Scientist: How does a small protein grip a site that offers an exposed strand edge, a patch of aromatic side chains and some positive charge beside it? That is the problem posed by this GIY-YIG domain-containing protein from Bradyrhizobium, and our binder is an 83-residue minibinder.

The target sequence, possibly one domain of the protein, is: MKYVYILETLDSFHFYVGITDDLRARLAKHNAGEVPHTSKYGPWRLKTYVAFSNEKQAVAFEKYLKSASGRAFAKKRL

The starting binder is: QIDLELLFNLNGYRILIEFELDRKRRKVRVVFYVLDENGKKKLLKVADADEDEFLRKFGELTDPNVLDKLFDYAEEVVEELEQ

Colleague: All the structures and outcomes here are predicted, not measured. The binder's first strand pairs with the target's backbone at Tyr49, Ala51 and Ser53. Its second helix lies against target Phe61, Tyr64, Phe73, Arg77 and Leu78. Each candidate is compared with the parent, meaning the best design so far.

Scientist: What does p.Pro64Leu/p.Asp68Ala, in the binder's second helix, do to the strength of the complex?

Colleague: Nothing notable is predicted. Leucine rests on target Tyr64, as proline does. Alanine gives up the aspartate's packing on target Phe73, its salt bridges to Lys76 and Arg77, and a backbone hydrogen bond to Arg77. Those contacts may be dispensable, though the paired substitution could mask a cost. We keep the parent.

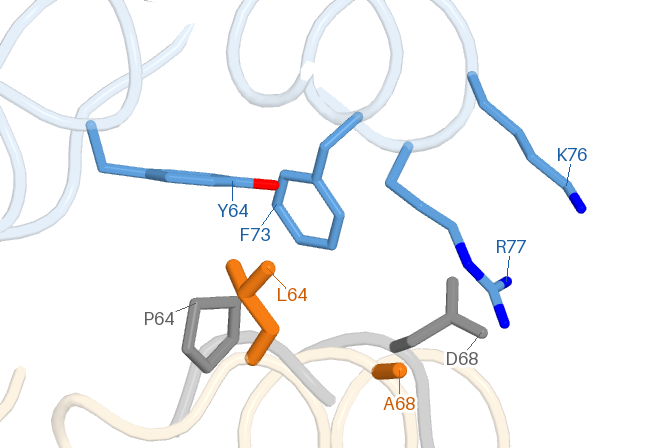
The p.Pro64Leu/p.Asp68Ala site, with old side chains gray, new ones orange, and target Tyr64, Phe73, Lys76 and Arg77 blue. In every panel, a dashed line is a polar contact in that particular model; the text counts only contacts that most of the models share.

Scientist: Does p.Phe71Gln, further along that helix, improve recognition of the target?

Colleague: No, predicted recognition worsens. Phenylalanine packs against target Arg77 and Leu78. Glutamine stays against Arg77 and hydrogen-bonds to its backbone, but loses Leu78. A polar amide is probably a poor replacement for hydrocarbon here, even with a hydrogen bond to offer.

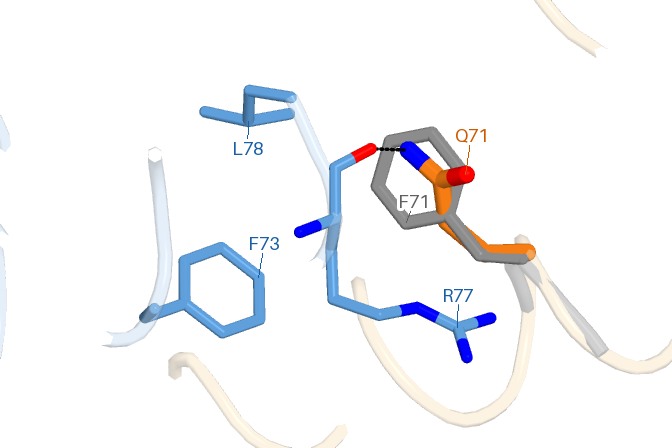
Substitution p.Phe71Gln near target Phe73, Arg77 and Leu78.

Scientist: Would p.Leu4Phe, in the binder's first strand, be expected to raise or lower binding?

Colleague: Neither; binding would likely stay the same. Leucine lies against target Phe52, and the larger ring reaches Val50 as well. Covering more of this hydrophobic surface is apparently not enough to help.

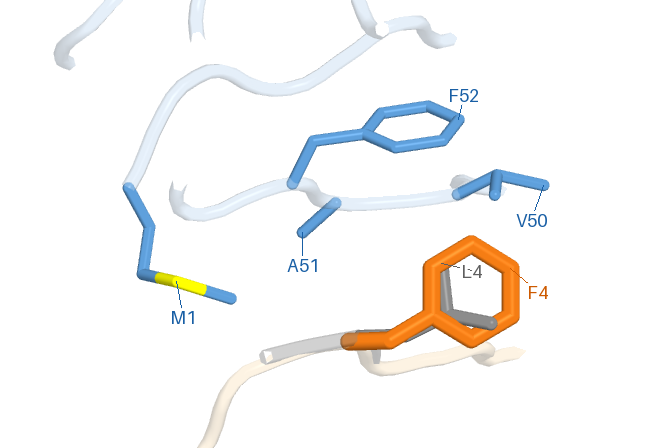
Substitution p.Leu4Phe beside target Val50, Ala51 and Phe52.

Scientist: Claim: p.Leu4Ile gives a better binder than the parent. Agree or disagree?

Colleague: Agree, it is predicted to bind better. Isoleucine meets the same target Phe52, but the surroundings shift. Binder Leu61 now packs on target Phe52 and Phe61, and binder Asp3 gains a hydrogen bond to Ser53, while binder Thr62 and Pro64 ease off target Gln57 and Tyr64. Unlike leucine or phenylalanine, isoleucine branches at the beta carbon, which favors strand geometry and may seat this segment better. This candidate becomes the parent.

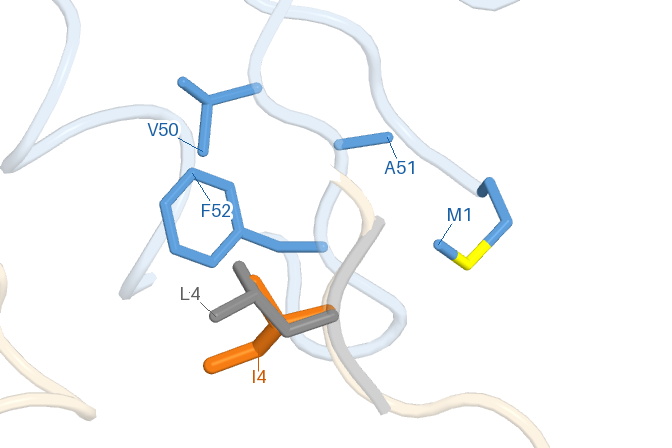
Substitution p.Leu4Ile with target Val50, Ala51 and Phe52.

Scientist: Is the binder worse after p.Pro64Thr/p.Phe71Val, both in the second helix?

Colleague: No, the prediction is that it binds better. Threonine settles against target Tyr64, which proline only grazes in the parent. Valine keeps target Arg77 but gives up the phenylalanine's contacts with Phe73 and Leu78. Binder Leu67 takes up target Val50 as binder Leu6 leaves it, and the recent contacts from binder Asp3 to Ser53 and Leu61 to Phe52 disappear.

Neither substitution can be credited alone. Still, position 71 evidently can do without a ring or Leu78 in this setting, so glutamine's trouble may be its polarity. Both substitutions are carried forward.

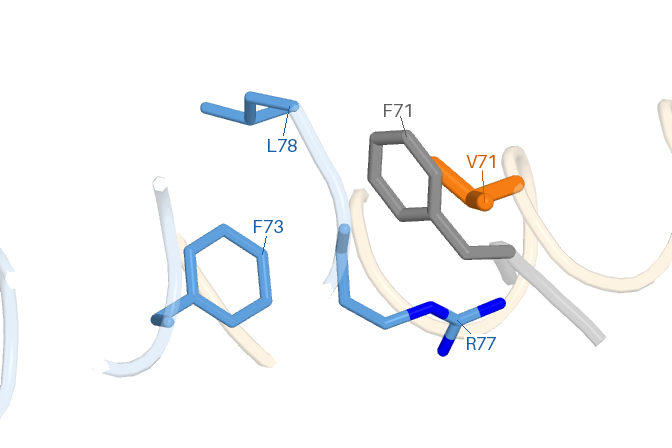
The p.Phe71Val substitution near target Phe73, Arg77 and Leu78.

Scientist: What's the verdict on p.Leu7Gly, in the first strand?

Colleague: Unfavorable, with weaker predicted binding. Glycine keeps the backbone hydrogen bond to target Tyr49 but has no side chain to lay against the ring. Arg14, on the binder's second strand, also loses its hydrogen bond to the backbone of target Leu46. Lost packing and glycine's flexibility could both loosen this end of the pairing.

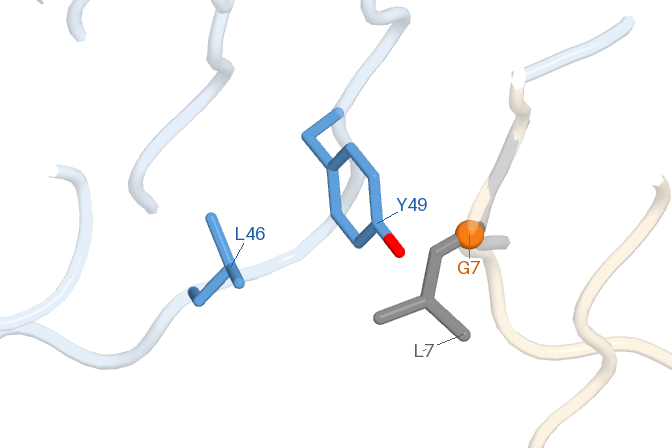
Substitution p.Leu7Gly beside target Leu46 and Tyr49.

Scientist: Back on the helix, what does p.Asp68Ile do to the strength of the complex?

Colleague: Nothing notable, by the prediction. Isoleucine keeps the packing on target Phe73 and gives up the salt bridge to Arg77, while binder Leu67 picks up target Phe52. An ion pair has to compete with water, so its net worth can be small.

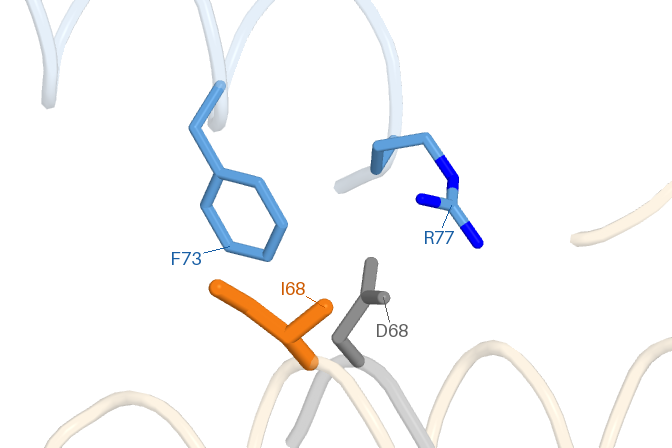
Substitution p.Asp68Ile near target Phe73 and Arg77.

Scientist: Does p.Asp3Ile, early in the first strand, improve recognition?

Colleague: No, predicted recognition is unaffected. The backbone pairing with target Ser53 persists, and isoleucine adds another hydrogen bond there and packs on Met1 and Ser53. Binder Glu5 shifts its packing from target Tyr49 to Met1. The additions bring no net gain, perhaps because the backbone does the useful work at this position.

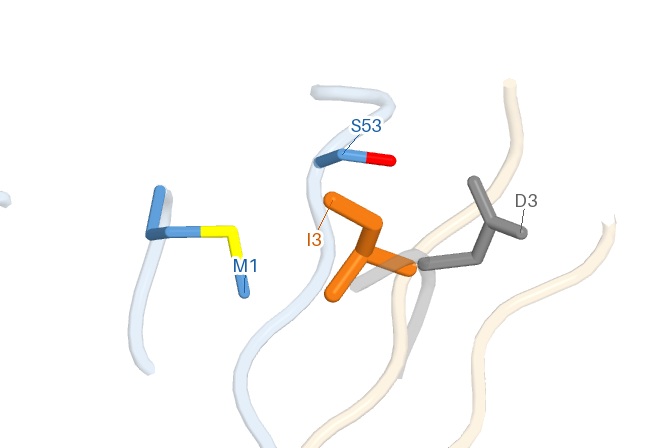
Substitution p.Asp3Ile beside target Met1 and Ser53.

Scientist: Would p.Leu7Gly/p.Leu16Arg, on the first and second strands, be expected to raise or lower binding?

Colleague: Lower it, most likely. Glycine again loses the packing on target Tyr49. Arginine packs on that tyrosine and hydrogen-bonds to it, where binder Leu16 hardly reaches it, but binder Arg14 lets go of the target backbone at both Leu46 and Lys47. The new contact does not rescue the glycine substitution, and we cannot tell what the arginine would do alone.

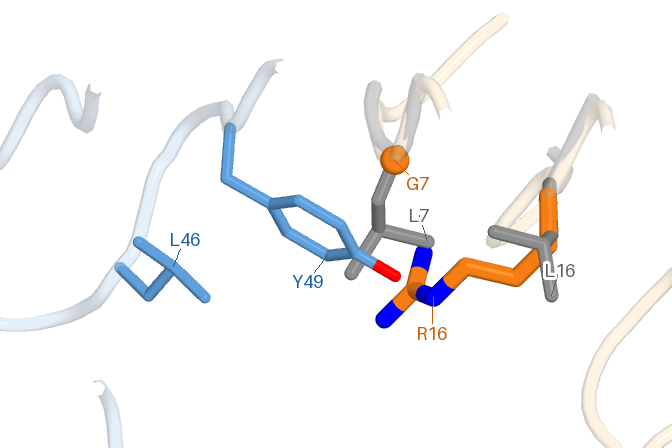
Substitutions p.Leu7Gly/p.Leu16Arg with target Leu46 and Tyr49.

Scientist: Claim: p.Glu5Leu, in the first strand, beats the parent. Agree or disagree?

Colleague: Disagree; predicted binding is about equal. Glutamate packs on target Tyr49 and hydrogen-bonds to it. Leucine exchanges those contacts for packing on Met1 and Ala51, and keeps the backbone bond to Ala51. It looks like an even trade, so the parent stays.

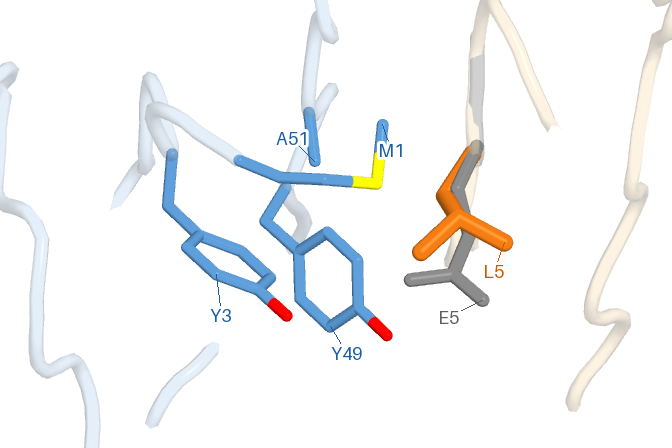
Substitution p.Glu5Leu among target Met1, Tyr3, Tyr49 and Ala51.

Scientist: Is the binder worse after p.Asp68Tyr?

Colleague: No, it is expected to bind about the same. Tyrosine still packs on target Phe73 and replaces the Arg77 salt bridge with a hydrogen bond to target Tyr64. This helix position appears to accept very different shapes and charges.

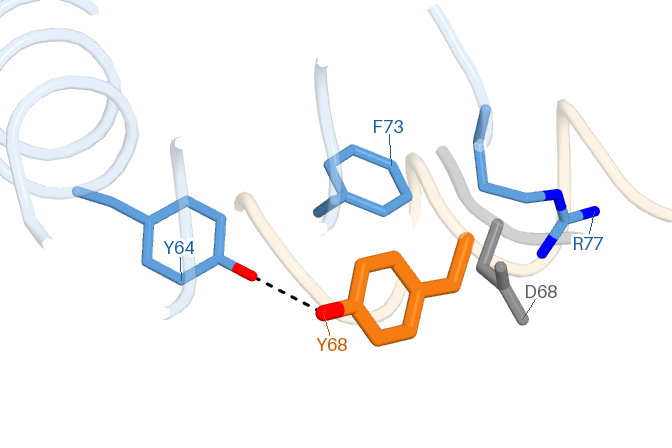
Substitution p.Asp68Tyr near target Tyr64, Phe73 and Arg77.

Scientist: What's the verdict on p.Phe8Tyr, in the first strand?

Colleague: Neutral, with predicted binding unchanged. Either ring packs on target Thr48. The added hydroxyl finds no steady hydrogen-bond partner on the target, which may be why it makes no difference.

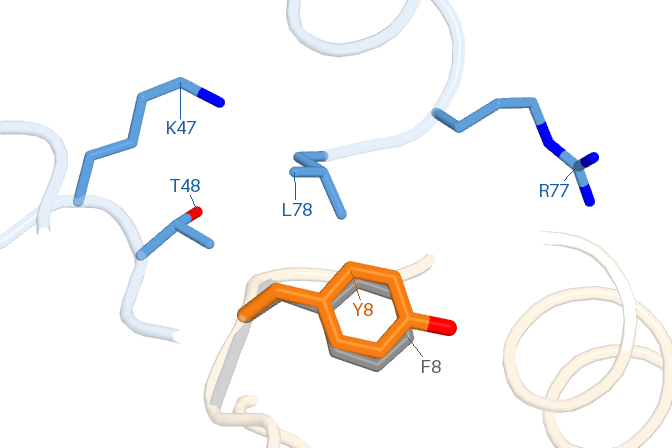
Substitution p.Phe8Tyr with target Lys47, Thr48, Arg77 and Leu78.

Scientist: What does p.Glu5Met do to the strength of the complex?

Colleague: Nothing notable is expected. Methionine loses the glutamate's hydrogen bond to target Tyr49, but still lies against that ring and also reaches Met1. The backbone bond to target Ala51 is common to glutamate, leucine and methionine, which suggests it matters more than the choice among them.

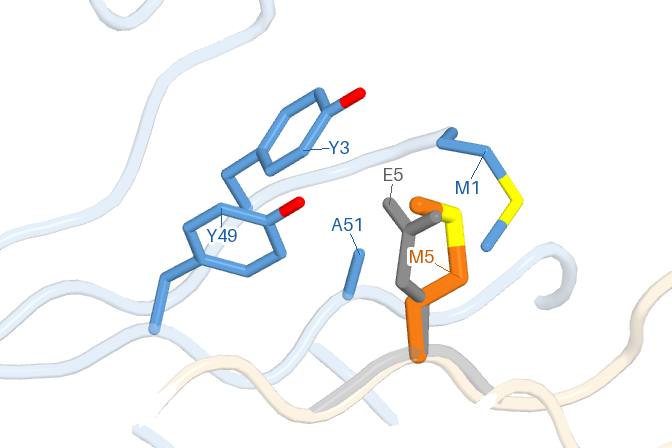
Substitution p.Glu5Met among target Met1, Tyr3, Tyr49 and Ala51.

Scientist: Does p.Leu7His improve recognition of the target?

Colleague: No, recognition is predicted to worsen. Like leucine, histidine packs on target Tyr49 and keeps the backbone bond, and binder Asn9 even gains a hydrogen bond to the backbone of target Lys47. But binder Arg14 loses its bonds to Leu46 and Lys47. Every candidate that replaces Leu7 disturbs Arg14, so leucine may both give Tyr49 a nonpolar partner and help hold that arginine in place.

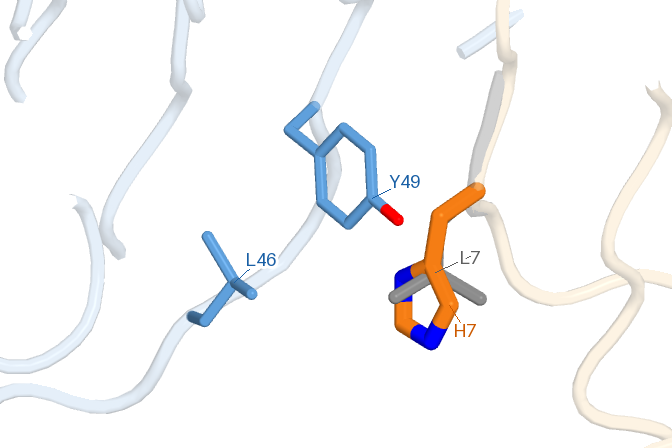
Substitution p.Leu7His beside target Leu46 and Tyr49.

Scientist: Would p.Leu67Val, in the second helix, be expected to raise or lower binding?

Colleague: Raise it, most likely. Leucine packs on target Val50 and Phe61. Valine keeps both and, although smaller, also meets Phe73, while Asp63 in the binder's preceding loop comes against target Gln57. My inference is that the shorter side chain lets the helix nestle more closely into the aromatic patch. This candidate is the new parent.

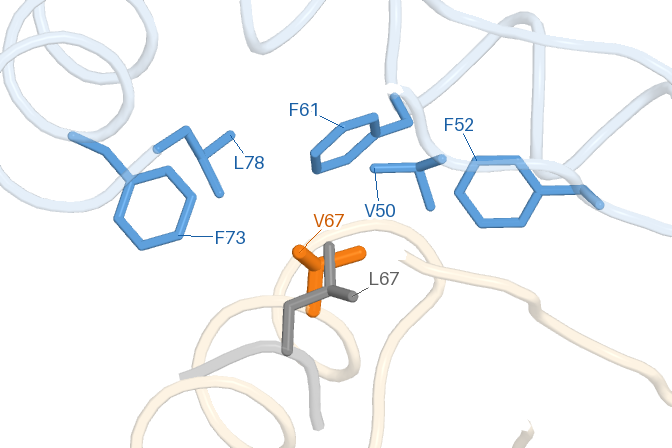
Substitution p.Leu67Val among target Val50, Phe52, Phe61, Phe73 and Leu78.

Scientist: Claim: on this parent, p.Asp68Ile gives a better binder. Agree or disagree?

Colleague: Disagree; the two are predicted to be about equal. Isoleucine drops the salt bridge to target Arg77 and packs on Tyr64 as well as Phe73. Binder Val67 trades target Phe73 for Phe52, binder Val71 picks up Phe73, and binder Phe8 reaches Leu78. The hydrophobic contacts rearrange without an evident net gain.

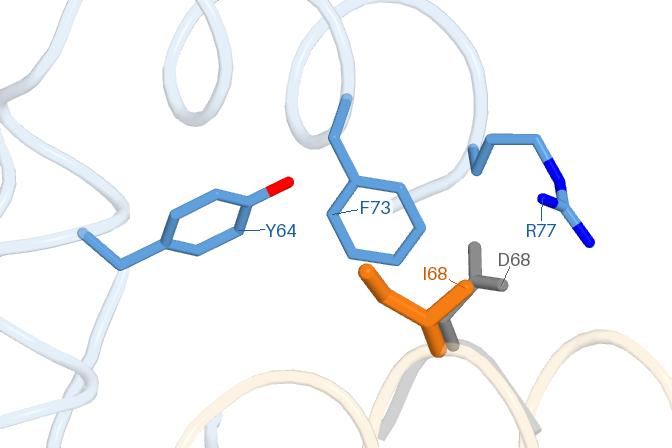
Substitution p.Asp68Ile with target Tyr64, Phe73 and Arg77.

Scientist: Is the binder worse after p.Glu75Leu, further along the helix?

Colleague: No, its modelled binding is about the same. Glutamate forms a salt bridge with target Arg77, whereas leucine makes no lasting target contact. Binder Asp68 and Asp72 also pair with that arginine in the parent, so one acid may be redundant. The substitution is not kept.

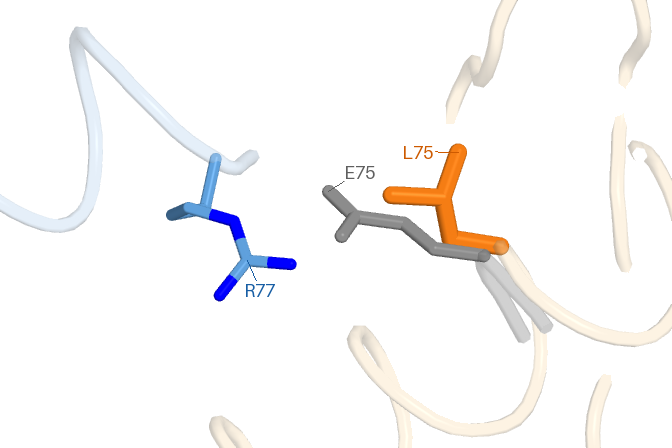
Substitution p.Glu75Leu near target Arg77.

Scientist: Which design comes out best overall?

Colleague: The one carrying p.Leu4Ile/p.Pro64Thr/p.Leu67Val/p.Phe71Val. It is predicted to bind far better than the starting design, with a confidently modelled interface.

Its sequence is: QIDIELLFNLNGYRILIEFELDRKRRKVRVVFYVLDENGKKKLLKVADADEDEFLRKFGELTDTNVVDKLVDYAEEVVEELEQ

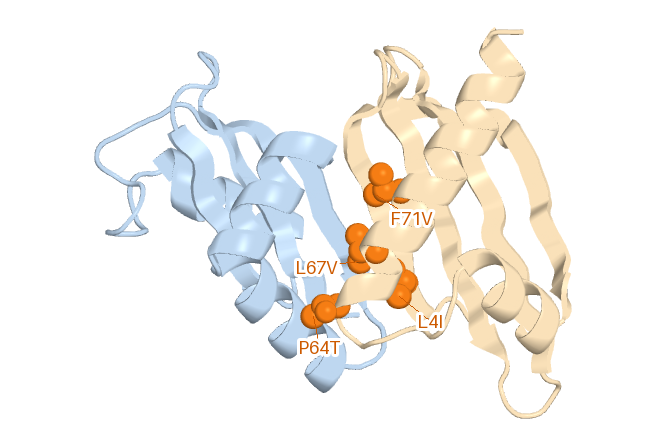
The final complex, with the target pale blue, the binder pale orange and the side chains that differ from the start as orange spheres.

Scientist: So what does this target want from a binder?

Colleague: The predictions favor a strand whose positions 3, 5 and 7 pair with the backbone of target Ser53, Ala51 and Tyr49. Position 4 does best with isoleucine against target Phe52. Position 7 favors leucine against Tyr49, with binder Arg14 bonded to the backbone of target Leu46 and Lys47.

On the helix, they favor compact, beta-branched side chains. Binder Val67 sits among target Val50, Phe61 and Phe73. Binder Thr64, against target Ala60 and Tyr64, and Val71, against Arg77, are supported only as a pair. Acids at binder positions 68, 72 and 75 face target Arg77, but those at 68 and 75 can each be replaced, and 72 is untested. Binder positions 3, 5 and 8 also accept the alternatives tried.

The predictions argue against glycine or histidine at position 7 and glutamine at 71. They also give no reason to add bulk or polar bonds simply to make more contacts: at this site, the predicted gains come with side chains of the same or similar size, or smaller, that appear to fit better.